A loop glutamate, just beyond a helix bearing both aliphatic and charged side chains, marked the site approached by a 113-residue nanobody on a DUF3781 domain-containing protein from the Terrabacteria group.

Target sequence: MKKLIENLDKLHTTELGKIRILRNLEIENTDVVGYCKTIIKDPLSTITEKGKNFYISKADITLTVNKHSYTIITAHKKK

Starting nanobody: DVQLQASGGGSVQAGGSLRLSCVASQNLSSDYVLGWYRQVPGSQRERVALILDKATDYAGSVEGRFTISRDNAKNSIYLQMNNLKPEDSAVYYCRAINKRSYWGQGTQVTVSS

All structures and binding outcomes were predictions, with no experimental measurements behind them. Numbering is sequential along each chain, not by an antibody scheme, and residues not labelled as the target's belong to the binder.

In the starting model, CDR2 lay against the helix spanning target E15 to R23, while CDR3 followed the loop at target E28 to T30. Each mutant was compared with its parent, the best design up to that point.

Computationally, the binder carrying T56S+R95Y bound less well than the parent. T56 in CDR2 had only grazed target L16 and I19, whereas R95 in CDR3 had formed a salt bridge with target E28. The mutant could not be placed reliably. Loss of the charge pair was the likelier cause, although the changes were not separated.

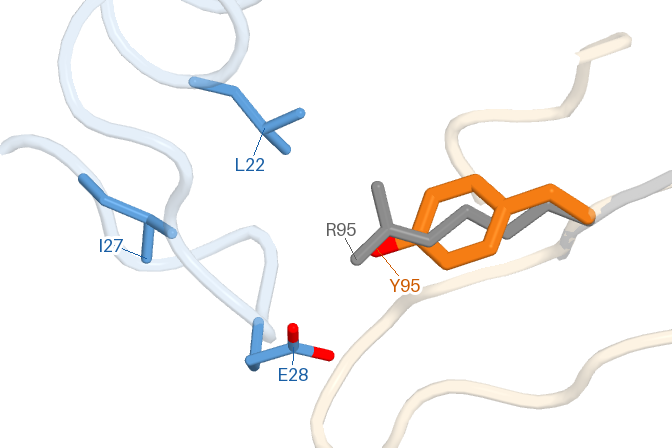
R95Y overlaid on the parent's pose near target L22, I27 and E28, with the old side chain gray, the new one orange and target residues blue. In every panel, a dashed line is a polar contact in that particular model; the text follows the consensus of the predictions, so the two can differ.

With L50N+R95N, the complex was predicted to be far less stable, and no dependable binding mode emerged. L50 in CDR2 had rested against target I19. The asparagines made this hydrophobic position polar and removed the charge facing target E28, and either effect may have contributed.

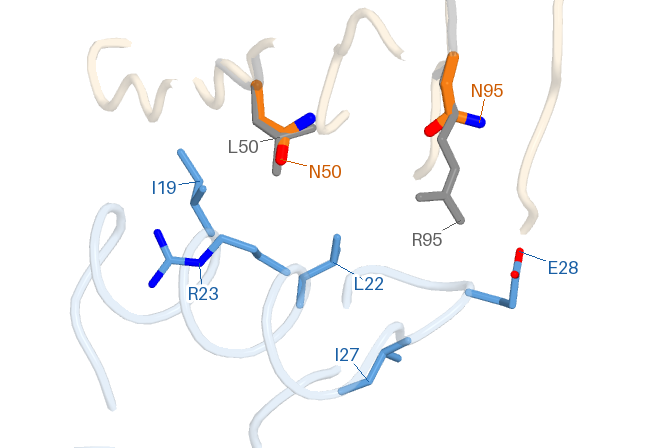
L50N+R95N overlaid on the parent's pose near target I19, L22, R23 and E28.

With D53N, the modelled binder gripped the target better. D53 in CDR2 had held its negative charge close to that of target E15. The similarly sized but neutral asparagine kept the packing and formed a hydrogen bond to that glutamate, presumably replacing repulsion with attraction. This mutant became the parent.

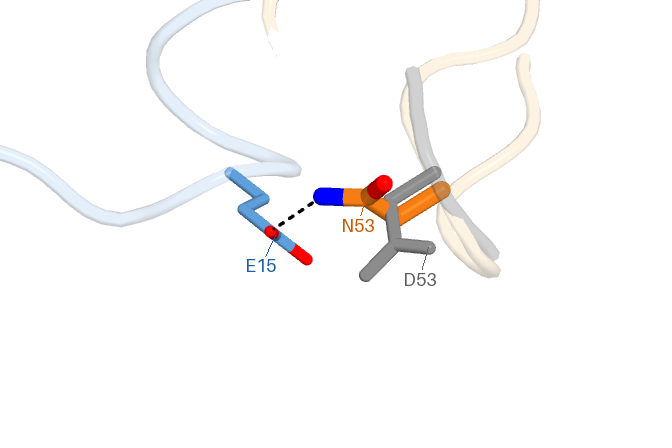
D53N beside target E15.

The binder carrying Y32W+L52F bound more favorably in the calculations and became the next parent. Position 32 in CDR1 made no persistent target contact with either side chain. F52 in CDR2 lay against target E15, K18 and I19, as leucine had, perhaps covering their nonpolar portions more fully. Elsewhere, D31 gained a salt bridge to target K18, V33 packed against the same lysine, and S101 added a hydrogen bond to target E28. Neither change could be credited alone.

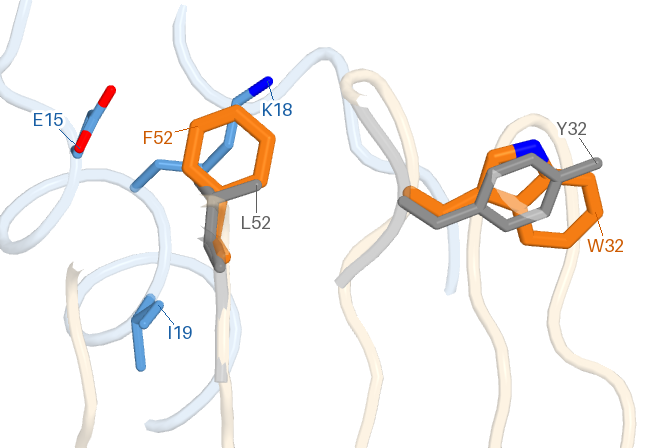
Y32W+L52F with target E15, K18 and I19.

On acquiring I97V+S101D, the binder was expected to form a far less stable complex. In CDR3, I97 had contacted target L22, N29 and T30, and S101 had hydrogen-bonded to target E28 through both backbone and side chain. The mutant's position was uncertain. Placing a carboxylate beside that glutamate was a plausible cause, though this pair alone could not exclude an effect of valine.

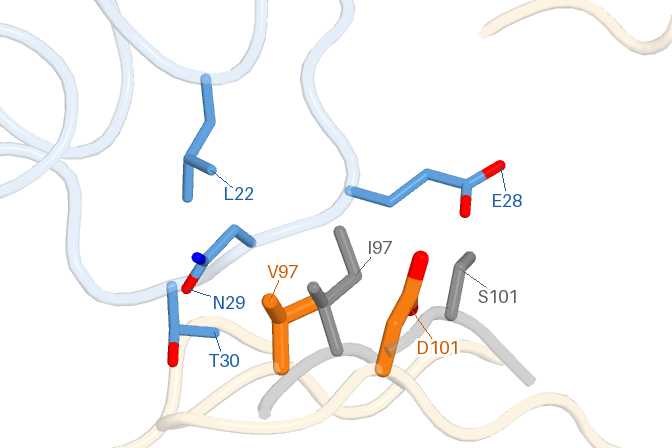
I97V+S101D with target L22, E28, N29 and T30.

With D57S+R95K, the predicted grip was weaker. D57 in CDR2 had packed against target I19 and R23 and formed a salt bridge with the latter, whereas serine offered only a hydrogen bond to that arginine. K95 preserved the salt bridge to target E28, and S101 gained a hydrogen bond to that residue's backbone, so the contacts pointed tentatively to position 57.

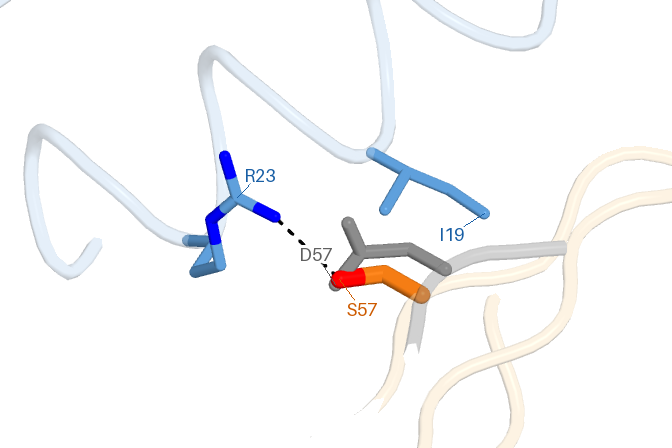
D57S beside target I19 and R23.

Computationally, the D31N mutant bound comparably to the parent, which was retained. This CDR1 residue exchanged its salt bridge with target K18 for hydrogen bonds to target K18 and T30. The neutral polar contacts apparently made up for the lost charge pair.

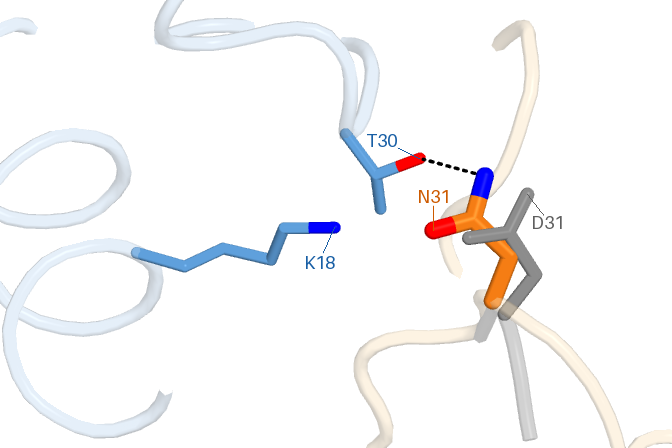
D31N beside target K18 and T30.

With A55V, the complex was predicted to be about as stable as before, and the change was not kept. Both side chains at this CDR2 position touched target E15 and L16, while V33 lost its contact with target K18. The added methyl groups found no new partner.

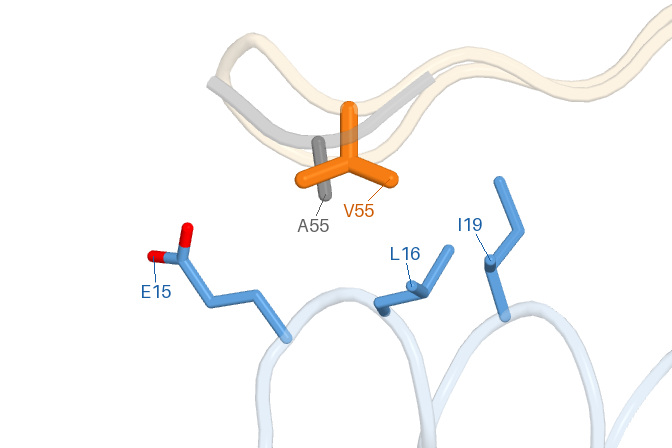
A55V beside target E15, L16 and I19.

With F52W, the modelled binder held the target about as well as the parent did. The larger ring left target E15, kept target K18 and I19, and reached target L22, T30 and V32. However, D31 lost its salt bridge and V33 its packing against target K18 and T30, possibly offsetting the gain. Phenylalanine was retained.

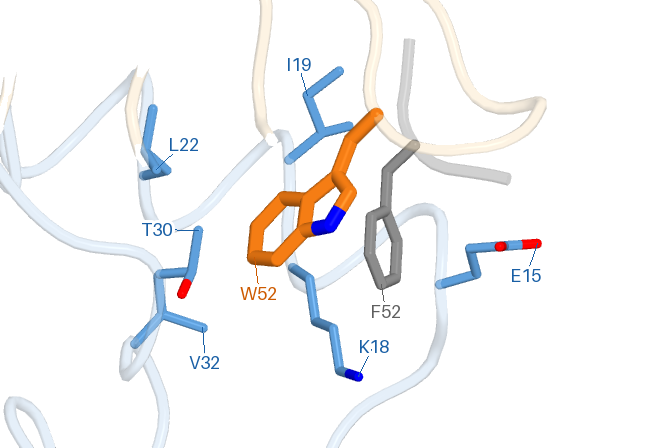
F52W among target E15, K18, I19, L22, T30 and V32.

The binder carrying L50E+S101E was computed to bind far less favorably and had no well-defined placement. One carboxylate replaced the leucine against target I19, and the other replaced the serine bonded to target E28. Burial of a charge and repulsion between acids were both plausible penalties.

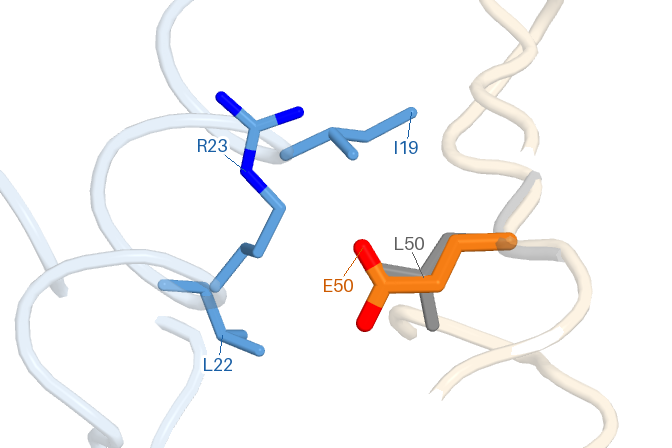
L50E overlaid on the parent's pose near target I19, L22 and R23.

After L50V+I97Y, the complex was expected to be much less stable, and its geometry was unresolved. Valine may have fallen short of target I19, while tyrosine may have crowded the space that isoleucine had occupied against target L22, N29 and T30. The two effects could not be distinguished.

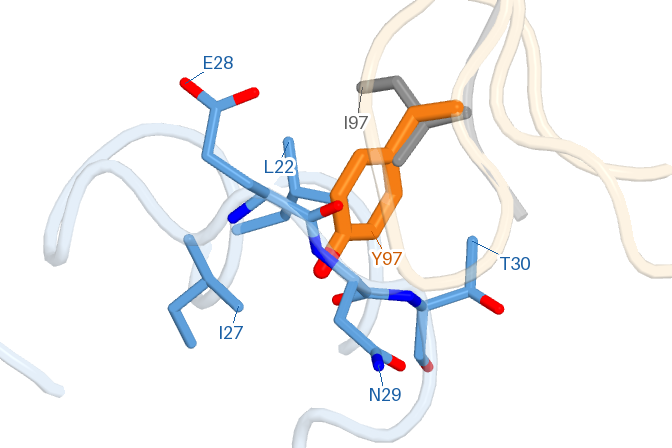
I97Y overlaid on the parent's pose near target L22 and I27 to T30.

With A55V+S101R, the predicted grip was far weaker, and no reliable arrangement was found. Because A55V alone had been neutral in this parent, the result implicated S101R. A charge complementary to target E28 was evidently insufficient, perhaps because the long arginine disturbed the close hydrogen bonding that serine allowed.

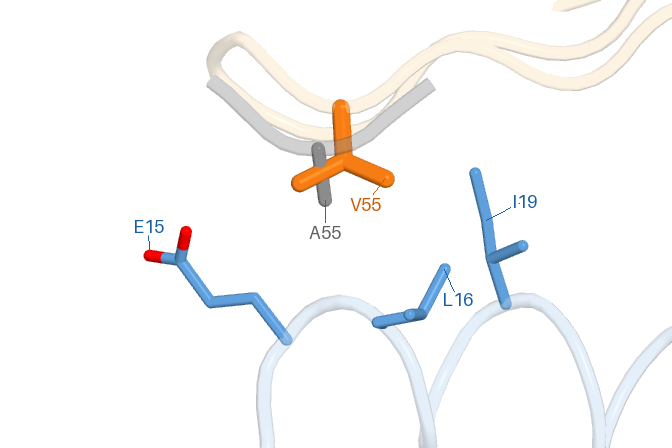
A55V, from A55V+S101R, beside target E15, L16 and I19.

Computationally, the A55Y+R100N mutant bound far less well than the parent. Y55 still contacted target E15 and L16, and position 100 in CDR3 stayed peripheral, brushing target E28 before and target E28 and N29 afterward. The D31 salt bridge and V33 packing against target K18 and T30 were lost. F52W had tolerated those same losses, so the contacts did not explain the size of the decline.

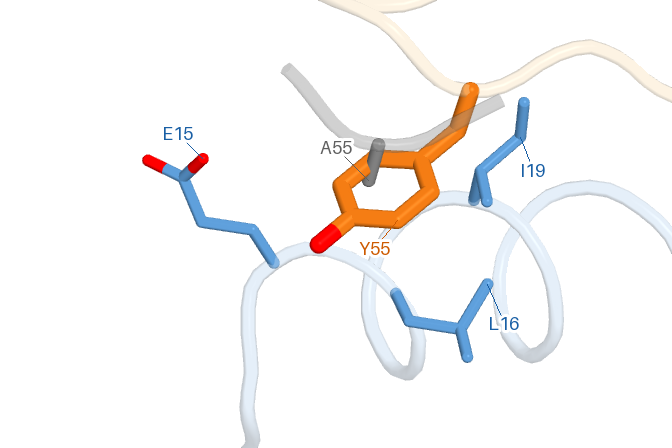
A55Y beside target E15, L16 and I19.

With F52L+D57G, the complex was predicted to be far less stable and could not be modelled with confidence. Leucine had been accommodated at position 52 earlier, although restoring it removed the ring against the helix. Glycine eliminated the side chain that met target I19 and paired with target R23. The result was consistent with a role for D57, without isolating it.

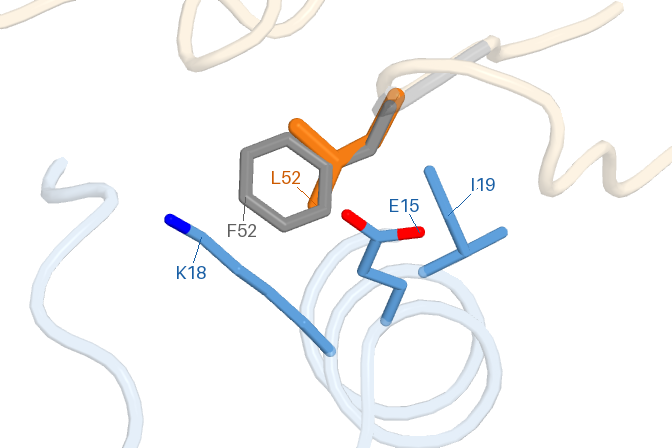
F52L beside target E15, K18 and I19.

With R95N alone, the modelled binder gripped the target far worse and adopted no clear orientation. The short, neutral asparagine could not reproduce the salt bridge to target E28. This single change supported the inference that losing the long, basic side chain had harmed the earlier mutants containing R95Y or R95N.

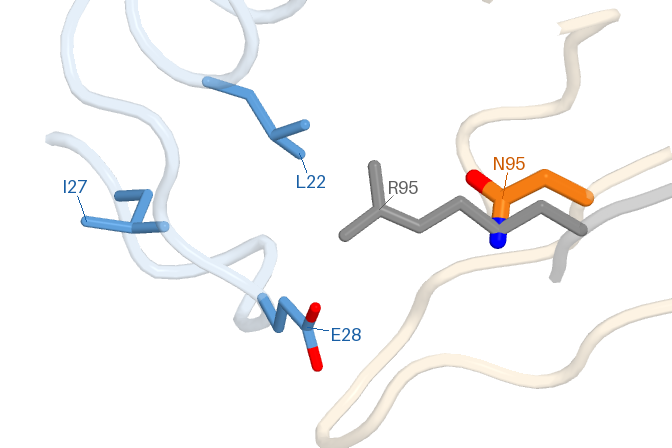
R95N near target L22, I27 and E28.

The binder carrying N53L+S101E bound less favorably in the calculations. L53 still touched target E15 but could not hydrogen-bond to it. E101 packed against target E28, bringing like charges together and giving up serine's hydrogen bonds. Although I97 gained a contact with that glutamate, R95 lost its salt bridge to it, suggesting disruption beyond the changed residues.

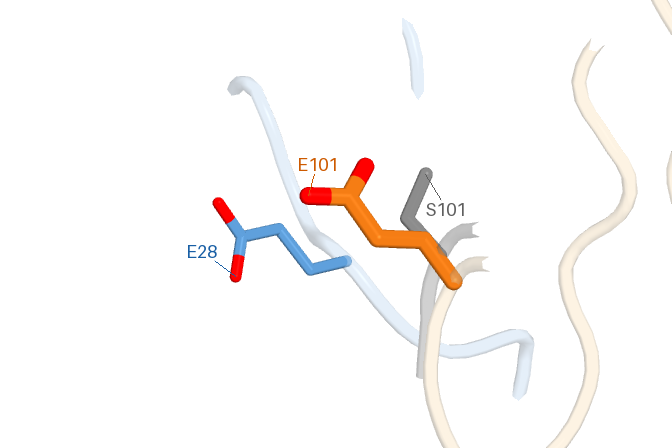
S101E beside target E28.

On acquiring I97V+N98A, the binder was predicted to form a far more stable complex, and both changes were kept. V97 maintained packing against target L22, N29 and T30 and added target E28. A98 kept the backbone-to-backbone hydrogen bond with target T30 but lost the other bond N98 had made to it. The D31 backbone gained hydrogen bonds to target K18 and T30, and R95 gained one to the backbone of target I27, while V33 lost contact with target T30. Smaller side chains may have let CDR3 settle more closely, but neither change was tested alone. The result also made S101D the likelier liability in I97V+S101D.

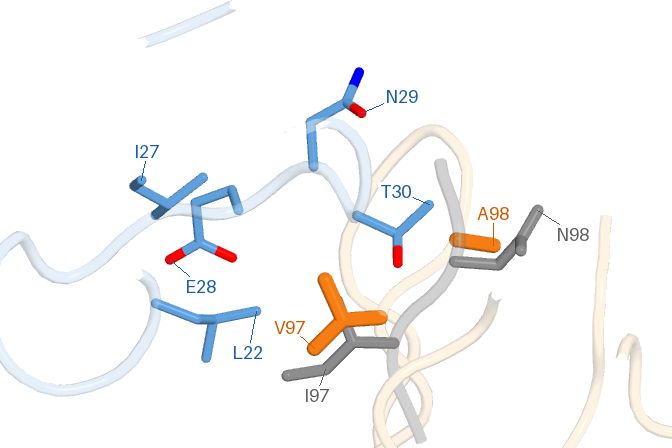
I97V+N98A with target L22 and I27 to T30.

This mutant, carrying Y32W+L52F+D53N+I97V+N98A, was the best overall. It had a confidently modelled interface and was predicted to bind far better than the starting nanobody.

Final nanobody: DVQLQASGGGSVQAGGSLRLSCVASQNLSSDWVLGWYRQVPGSQRERVALIFNKATDYAGSVEGRFTISRDNAKNSIYLQMNNLKPEDSAVYYCRAVAKRSYWGQGTQVTVSS

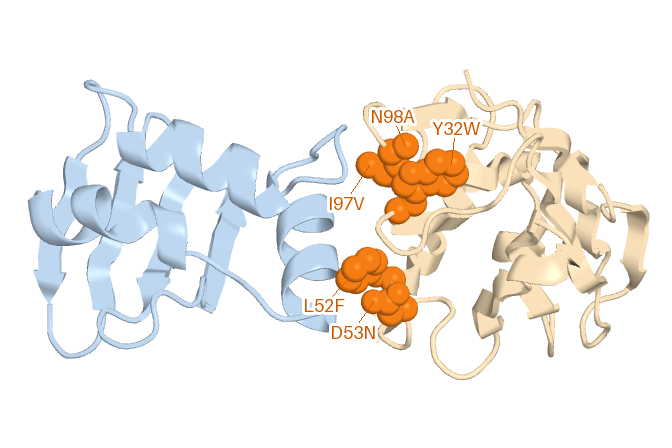
The final complex, with the target pale blue, the binder pale orange and side chains differing from the start shown as orange spheres.

Along the target's loop, the predictions favored a long, basic side chain at binder position 95 to pair with target E28, and a small, neutral serine at 101 to hydrogen-bond to it. Compact V97 and A98 were favored together, packing against the loop and bonding to the backbone of target T30. Along the helix, the preferred binder placed leucine at 50 against target I19, an aromatic ring at 52 over target K18 and I19, a neutral hydrogen-bond donor at 53 beside target E15, and aspartate at 57 opposite target R23. Position 31 accepted aspartate or asparagine, and position 55 alanine or valine.

The predictions argued most directly against an acid at 53 and loss of the positive charge at 95. On the less certain evidence of paired changes, they also disfavored charged residues at 101, shorter or polar residues at 50, loss of the acid at 57, and tyrosine at 55 or 97.